Target, the transcription antitermination protein NusB from Hyphomicrobiales: MTTPRRPPVARSAARLGAVQALYQMDVASSDVGETMAQFSSRAQGDNFENGDCGEADYKHLRLVAEGAVREQALLDPALDAILDKEWPLHRLDVTVRSILRAAAFEIYFMDKVPSRVALSEYVDVADAFFDGGDEPRFINGVLNTLARNRRPEEFTA

Starting binder, a 68-residue minibinder: SILEILKGLSLSEVLFEFAREFRKNPKALEEFAGLSEEEIRQMLSKFFSDESDIQFVLALFKYLIKRQ

Here is the predicted structure of the unmutated complex.
């Protein structure tokens, strides 16, 4: 039996894609619709043979990327409240900021995903970008605090 | 080889084709597991010129290898 508590590989890859989309919007100052069009043209799967699985994974990528942008006015202050005042969100590395925003959206608005799963998945994303660095530990600490603030009932056992 | 998938693909196509291939064959990236980040980056530079694209595909490789 594999470790059944981990999401499918395609769903986890969609999280990486959502982070990359947010990164590109930030670096290029580009429109969310334009960025998502680049990601959706092939992922919608006229030629994507995974059917529902592939479509569901694209929907997750789109939901997180568009949702993080849509809810930024709520999510950014929530993250800033946890961060050191000398190191607010906009001063962080762009990739770190993108990971925090994507994870914060899932923790705040995707109630069917346990916060522990979202936290673990986005720390793994951080490990993929920052192998050997301190960023994954930093991200883990911020997201743990955010999840405890937003979903305290998941941490009262 | 899984690298042949990269020919002519956009970044979004890479994302979902790699996920699909990895699901069909979880060991598809095993040949890269022993390579350094720089070695993998050098291989990817043959397909991508944009540093942001290389960084993303490299992160995808490392992520999929770790999940196995």
């Amino acid at each position: 039996m594999t470790t059944p508590r981990r999401p499918p590989v395609a769903r986890s890859a969609a999280r990486l894609g959502a982070v990359q989309a947010l990164y590109q919007m930030d670096v290029a100052s580009s429109d969310v619709g334009e960025t998502m069009a680049q990601f959706s043209s092939r992922a919608q799967g006229d030629n994507f043979e995974n059917g529902d699985c592939g479509e569901a994974d694209y929907k997750h990528l789109r939901l997180v990327a568009e949702g993080a942008v849509r809810e930024q006015a709520l999510l950014d202050p929530a993250l800033d409240a946890i961060l050191d005042k000398e190191w607010p969100l906009h001063r962080l590395d762009v990739t770190v900021r993108s990971i925090l925003r994507a994870a914060a959206f899932e923790i705040y608005f995707m109630d069917k995903v346990p916060s522990r799963v979202a936290l673990s998945e986005y720390v793994d994303v951080a490990d993929a970008f920052f192998d050997g660095g301190d960023e994954p530990r930093f991200i883990n600490g911020v997201l743990n605090t955010l999840a405890r603030n937003r979903r305290p009932e998941e941490f009262t056992a | 080889s899984i690298l042949e998938i990269l020919k002519g693909l956009s970044l979004s196509e890479v994302l979902f084709e790699f996920a699909r291939e990895f699901r069909k064959n979880p060991k598809a990236l095993e040949e890269f597991a022993g390579l350094s980040e720089e070695e993998i980056r050098q291989m990817l530079s043959k397909f991508f010129s944009d540093e942001s694209d290389i960084q993303f595909v490299l992160a995808l490789f490392k992520y999929l290898i770790k999940r196995q």

The site was a largely helical face of NusB. The binder's second helix lay against target Ala10, Ala13, Phe39 and Tyr58, while its fifth covered target Leu16, Gln20, Ala128 and Phe129. Every structure and binding outcome here was computed rather than measured. Each design changed the binder and was compared with the incumbent, the best design up to that point.

Against the starting binder, Ala19→Val won on predicted binding and was kept. Both side chains packed on target Ala10, so I infer that the branched valine filled the space beside that small residue better.

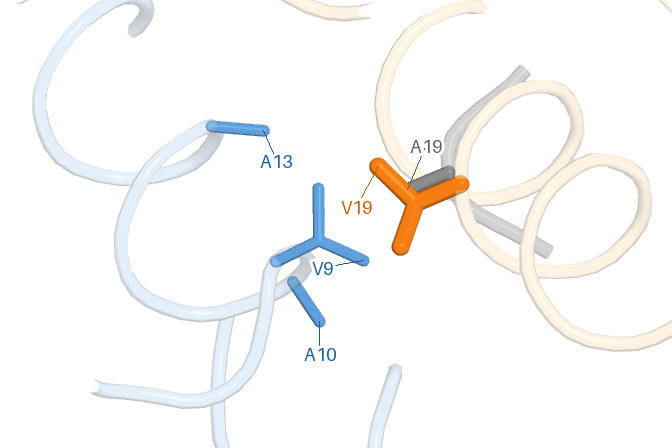
Ala19→Val near target Val9, Ala10 and Ala13, with the old side chain gray, the new one orange and target residues blue. These views use one predicted model apiece and draw its polar contacts as dashes; the text goes by what most predictions agree on, which may be fewer bonds.

With Arg67→Ile, the binder was predicted to bind less avidly, and the change was dropped. Despite sitting near the like charge of target Arg6, the arginine had hydrogen-bonded to target Ser12 and the Pro7 backbone. Isoleucine only packed on target Arg6 and Val9. The lost bonds apparently mattered more than the repulsion.

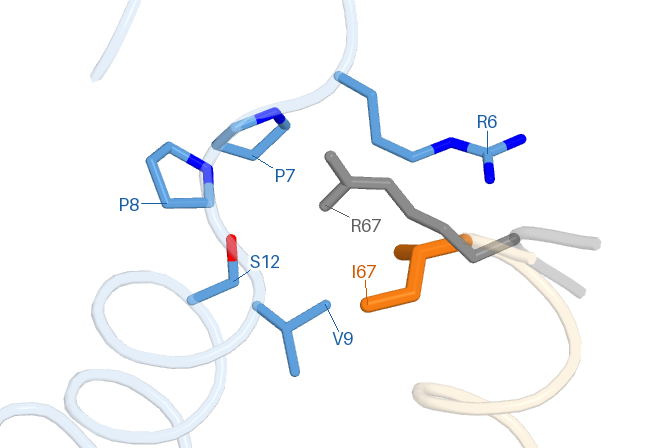
Arg67→Ile near target Arg6, Pro7, Val9 and Ser12.

Ser12→Leu with Phe16→Gln was predicted to improve binding, and both were kept. Binder Ser12 had touched target Phe39, whereas leucine also reached Ser40, Ala43 and Tyr58. Position 16 gave up target Tyr58 to lie against Glu55 and Ala56, hydrogen-bonding to the latter's backbone. Leucine suits aromatic neighbors and glutamine a polar edge, but neither was tested alone.

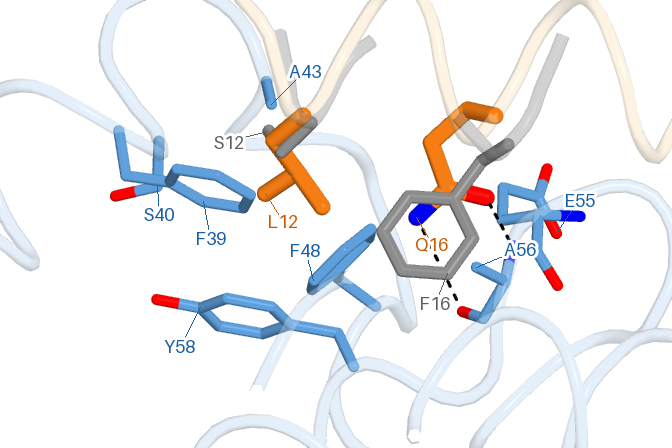
Ser12→Leu and Phe16→Gln near target Phe39, Glu55, Ala56 and Tyr58.

Following Glu13→Gln and Phe56→Tyr, the complex showed impaired predicted binding, so the incumbent stayed. Gln13 still touched target Arg42 but lost glutamate's packing and backbone hydrogen bond at Ala43. Tyr56 held target Leu16 and Gln20 but traded Gly17 for Phe39. Either change could have been responsible.

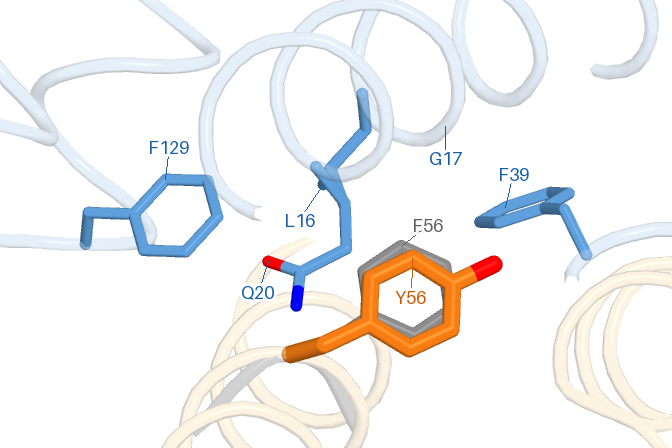
Phe56→Tyr near target Leu16, Gly17, Gln20 and Phe39.

Against the incumbent, Ser52→Thr with Phe56→Tyr lost on predicted binding by a wide margin and was discarded. Threonine packed on target Tyr23 as serine had, and tyrosine again missed target Gly17. Such modest differences did not explain so large a drop.

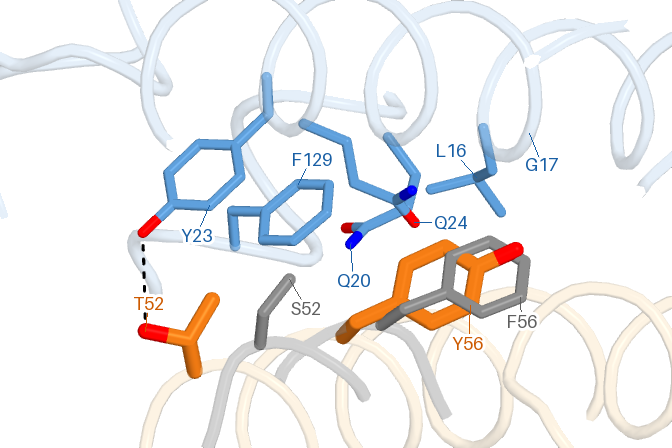
Ser52→Thr and Phe56→Tyr near target Leu16, Gly17, Gln20 and Tyr23.

With Ile2→Leu, Glu13→Gln and Tyr63→Leu, the binder was predicted to bind more avidly, and this became the incumbent. Position 2 had no steady target contact, and Gln13 retained only packing on target Ala43. Leu63 gave up tyrosine's hydrogen bond to target Ser12 but packed on Ser12, Leu16 and now Asp124. Binder Ala59 and Leu60 also reached target Leu16. A smaller side chain may have let the helix settle closer, though no change was isolated.

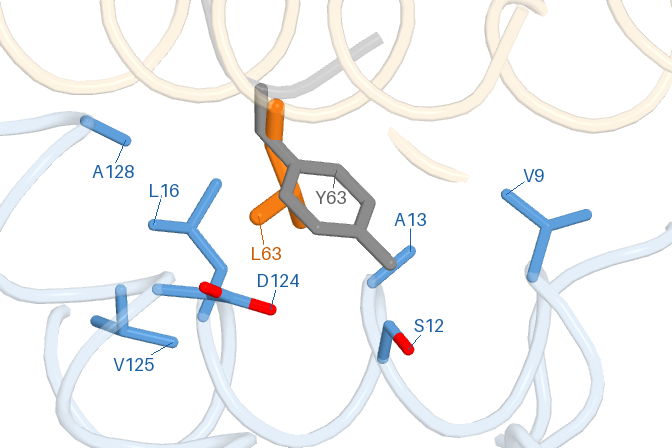
Tyr63→Leu near target Ser12, Leu16 and Asp124.

Leu15→Phe with Leu60→Tyr was predicted to impair binding severely, and neither was kept. Phe15 held target Ala13 but exchanged Ala56 for Val9. Tyr60 stayed on target Leu16, adding Ala13 and a hydrogen bond to Gln20. However, the binder shifted, and its Leu12 lost a backbone hydrogen bond with target Phe39. The two rings together seem to have been too bulky.

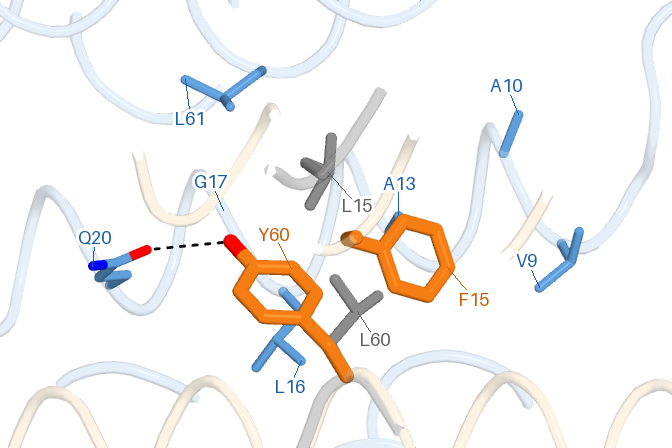
Leu15→Phe and Leu60→Tyr near target Val9, Ala13, Leu16 and Gln20.

Following Ile5→Lys, the complex showed improved predicted binding, and the lysine was retained. Neither residue made steady contact with the target, so the interface offered no explanation.

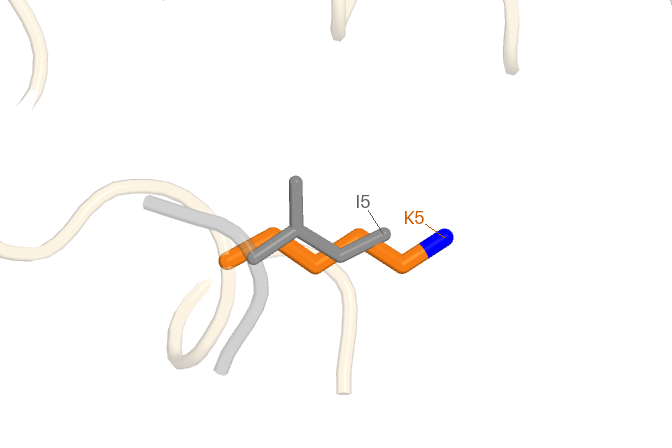
Ile5→Lys, with no target residue close enough to draw.

Against the incumbent, Arg23→Glu with Glu37→Ser won on computed binding, and both went forward. Arg23 had only grazed the target, while glutamate packed on its Val9. Glu37 had sat near the like charge of target Asp131, whereas serine hydrogen-bonded to it. Replacing repulsion with a hydrogen bond is a plausible benefit, but the credit could not be divided.

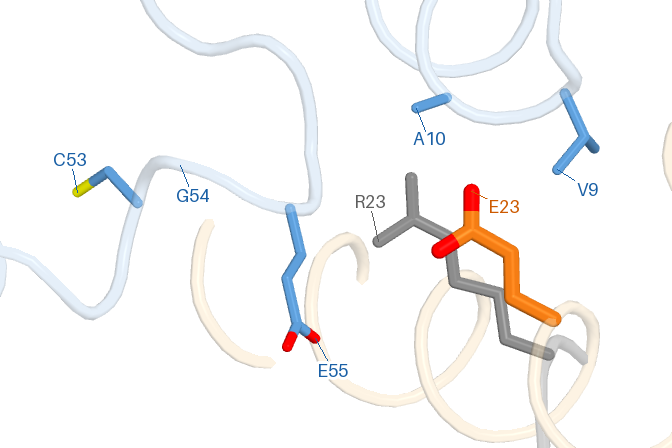
Arg23→Glu near target Val9, Ala10 and Glu55.

With Gly8→Asn, Ser52→Thr and Phe56→Tyr, the binder was expected to bind far less avidly, and the incumbent stood. The backbone of loop residue Gly8 had hydrogen-bonded to target Arg42, which asparagine hardly reached. Ser52 had by now been hydrogen-bonding to target Gln20, while threonine packed on Tyr23 and Gln24 instead. Tyr56 again lacked target Gly17.

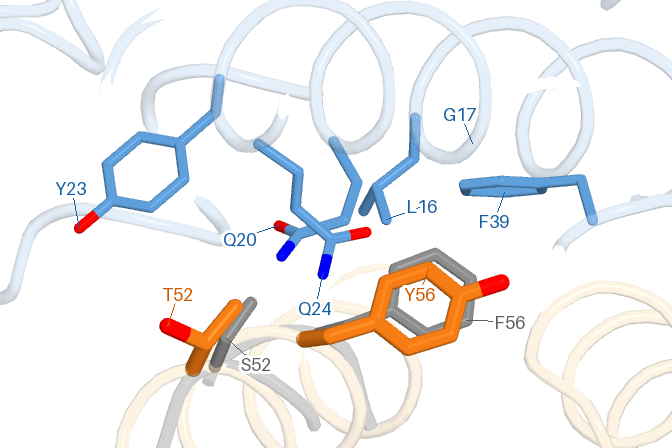
Ser52→Thr and Phe56→Tyr near target Gly17, Gln20, Tyr23 and Gln24.

Lys62→Arg with Leu64→Phe made little difference to predicted binding and was not adopted. Arginine kept lysine's contacts with target Ala128 and Asp131 and added a hydrogen bond to the Phe129 backbone. Phe64 packed on target Val9 and Ala13, where leucine had merely brushed Val9. Extra contacts brought no evident gain.

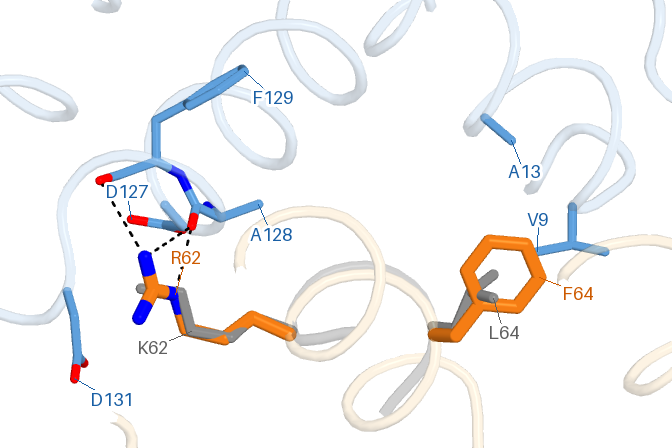
Lys62→Arg and Leu64→Phe near target Val9, Ala13, Ala128, Phe129 and Asp131.

Following Gln13→Met and Ala59→Phe, the complex showed greatly impaired predicted binding, and both were rejected. Methionine lost glutamine's contact with target Arg42. Phe59 touched the same target residues as alanine (Leu16, Ala128 and Phe129), while binder Ser52 lost its backbone hydrogen bond to target Gln20. I suspect the ring crowded a snug spot, although methionine may have contributed.

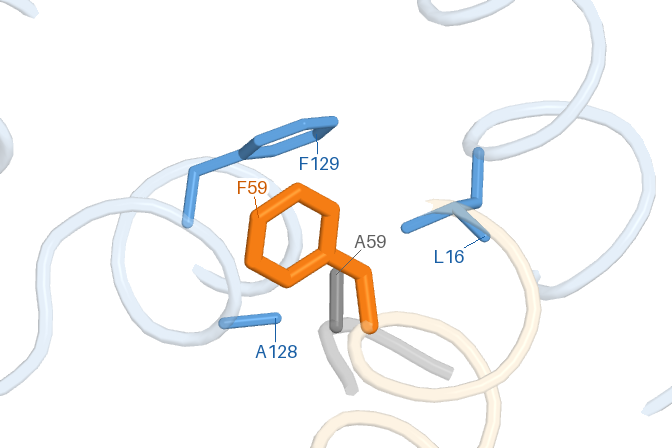
Ala59→Phe near target Leu16, Ala128 and Phe129.

Against the incumbent, Gly8→Trp lost on modelled binding and was dropped. The backbone hydrogen bond to target Arg42 disappeared, and tryptophan found no steady partner. Since asparagine had also lost that bond, the loop may need a conformation that glycine adopts most easily.

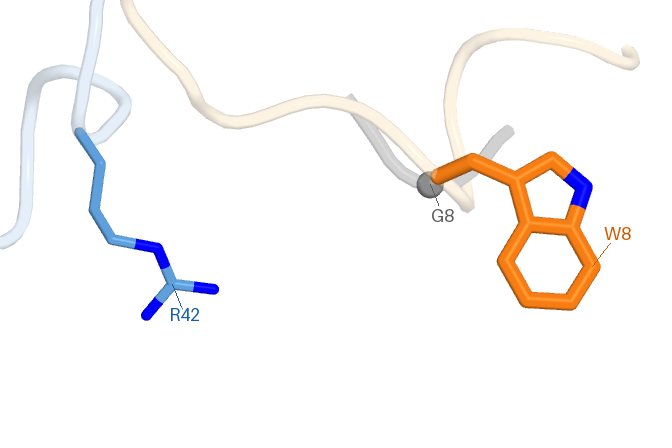
Gly8→Trp near target Arg42.

With Ser52→Thr and Phe56→Tyr on the current incumbent, the binder was predicted to bind about as before, so neither was carried forward. Thr52 again swapped hydrogen bonds to target Gln20 for packing on Tyr23 and Gln24, and Tyr56 missed Gly17. This implicated Gly8→Asn in the heavy predicted loss when all three were combined. The pair had also fared badly on an earlier incumbent, so its cost seemed to depend on the surrounding sequence.

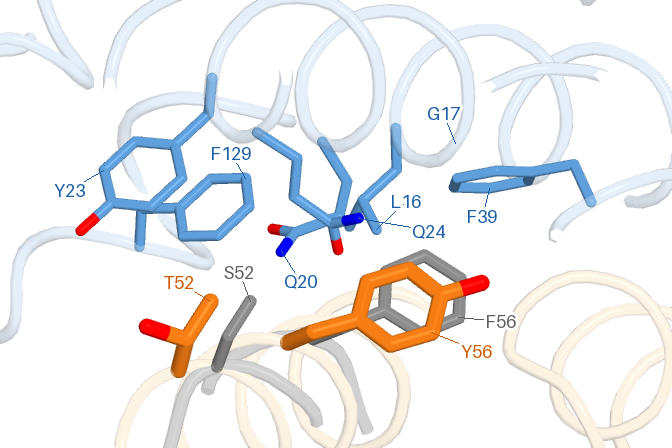
Ser52→Thr and Phe56→Tyr near target Leu16, Gln20, Tyr23 and Gln24.

Phe56→Trp was predicted to impair binding and was not kept. Tryptophan held target Leu16 and Gln20 and spread onto Val19, Tyr23, Thr95 and Phe129, but left Gly17. Meanwhile, binder Leu11 lost target Phe39, and Leu12 lost its backbone hydrogen bond to that residue. The larger ring apparently gained local contact at the other helix's expense.

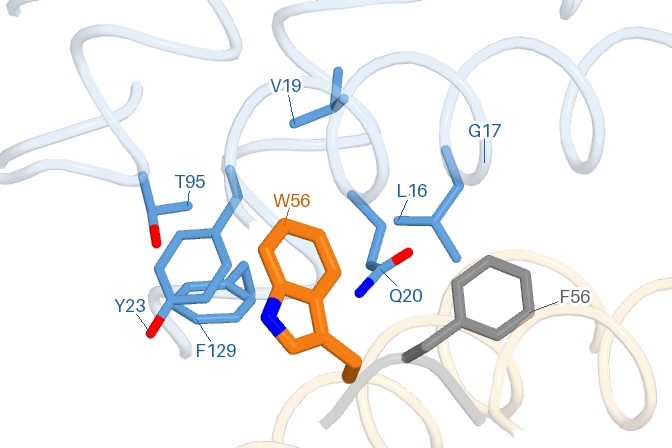
Phe56→Trp near target Leu16, Gly17, Val19, Gln20, Tyr23, Thr95 and Phe129.

Following Phe32→Tyr and Leu58→Phe, the complex showed essentially unchanged predicted binding, and the incumbent remained. Position 32 had no steady target contact either way. Phe58 reached target Asp131, which leucine had not, but binder Lys62 lost its hydrogen bond to the target's Ala128 backbone. These effects may have offset each other.

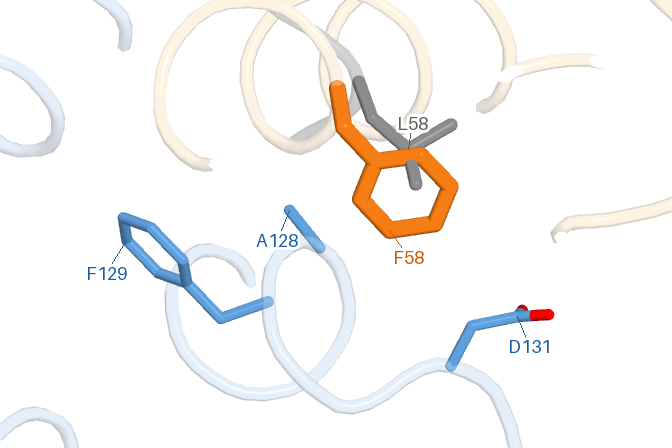
Leu58→Phe near target Ala128, Phe129 and Asp131.

Against the incumbent, Gln55→Thr roughly tied on predicted binding and was not adopted. Both residues packed on target Phe129, suggesting that a shorter side chain sufficed. Binder Ser52 lost its backbone hydrogen bond to target Gln20 without evident cost.

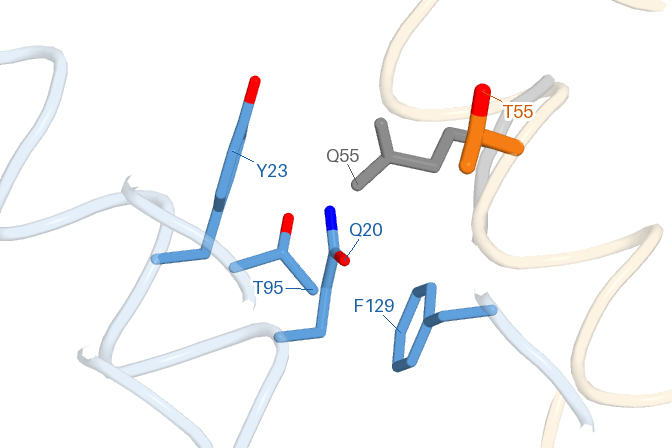
Gln55→Thr near target Gln20, Tyr23, Thr95 and Phe129.

The best design overall carried Ile2→Leu, Ile5→Lys, Ser12→Leu, Glu13→Gln, Phe16→Gln, Ala19→Val, Arg23→Glu, Glu37→Ser and Tyr63→Leu. It was predicted to bind far better than the start, with a confidently modelled interface.

Final binder: SLLEKLKGLSLLQVLQEFVREFEKNPKALEEFAGLSSEEIRQMLSKFFSDESDIQFVLALFKLLIKRQ

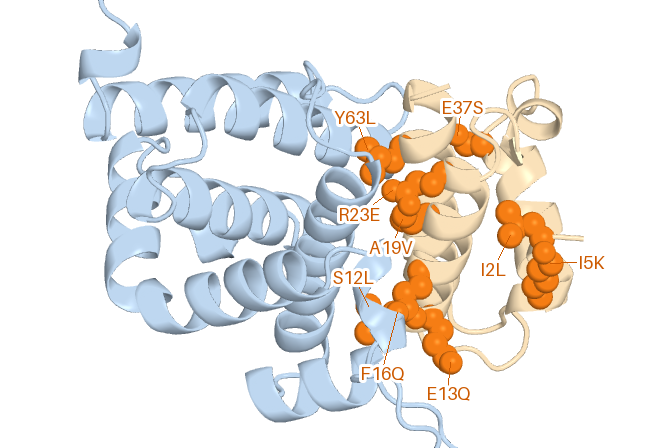
The whole final complex, with the target pale blue, the binder pale orange and side chains that differ from the start as orange spheres.

For this target, the predictions favor moderately sized hydrophobic side chains on both contacting helices. On the second, binder Leu12 covered target Phe39 and Tyr58, Leu15 met Ala13, and Val19 met Ala10. On the fifth, binder Phe56, Ala59, Leu60 and Leu63 gathered around target Leu16. Several of these preferences rest on combined changes.

Around that core, the predictions favor glycine at binder position 8 for its backbone bond to target Arg42, and arginine at 67 for its bonds to target Pro7 and Ser12. The best design also placed a neutral hydrogen-bond donor, Ser37, beside target Asp131, and formed salt bridges from binder Arg20 to target Glu55 and from binder Lys66 to target Asp124 and Asp127.

The main thing to avoid is extra bulk in the core. Tryptophan at 56 was predicted to weaken binding, tyrosine there never appeared in a winner, and designs with rings at 59, or at 15 and 60 together, fared far worse. Added contacts were a poor bargain when they came with a looser hold on target Phe39.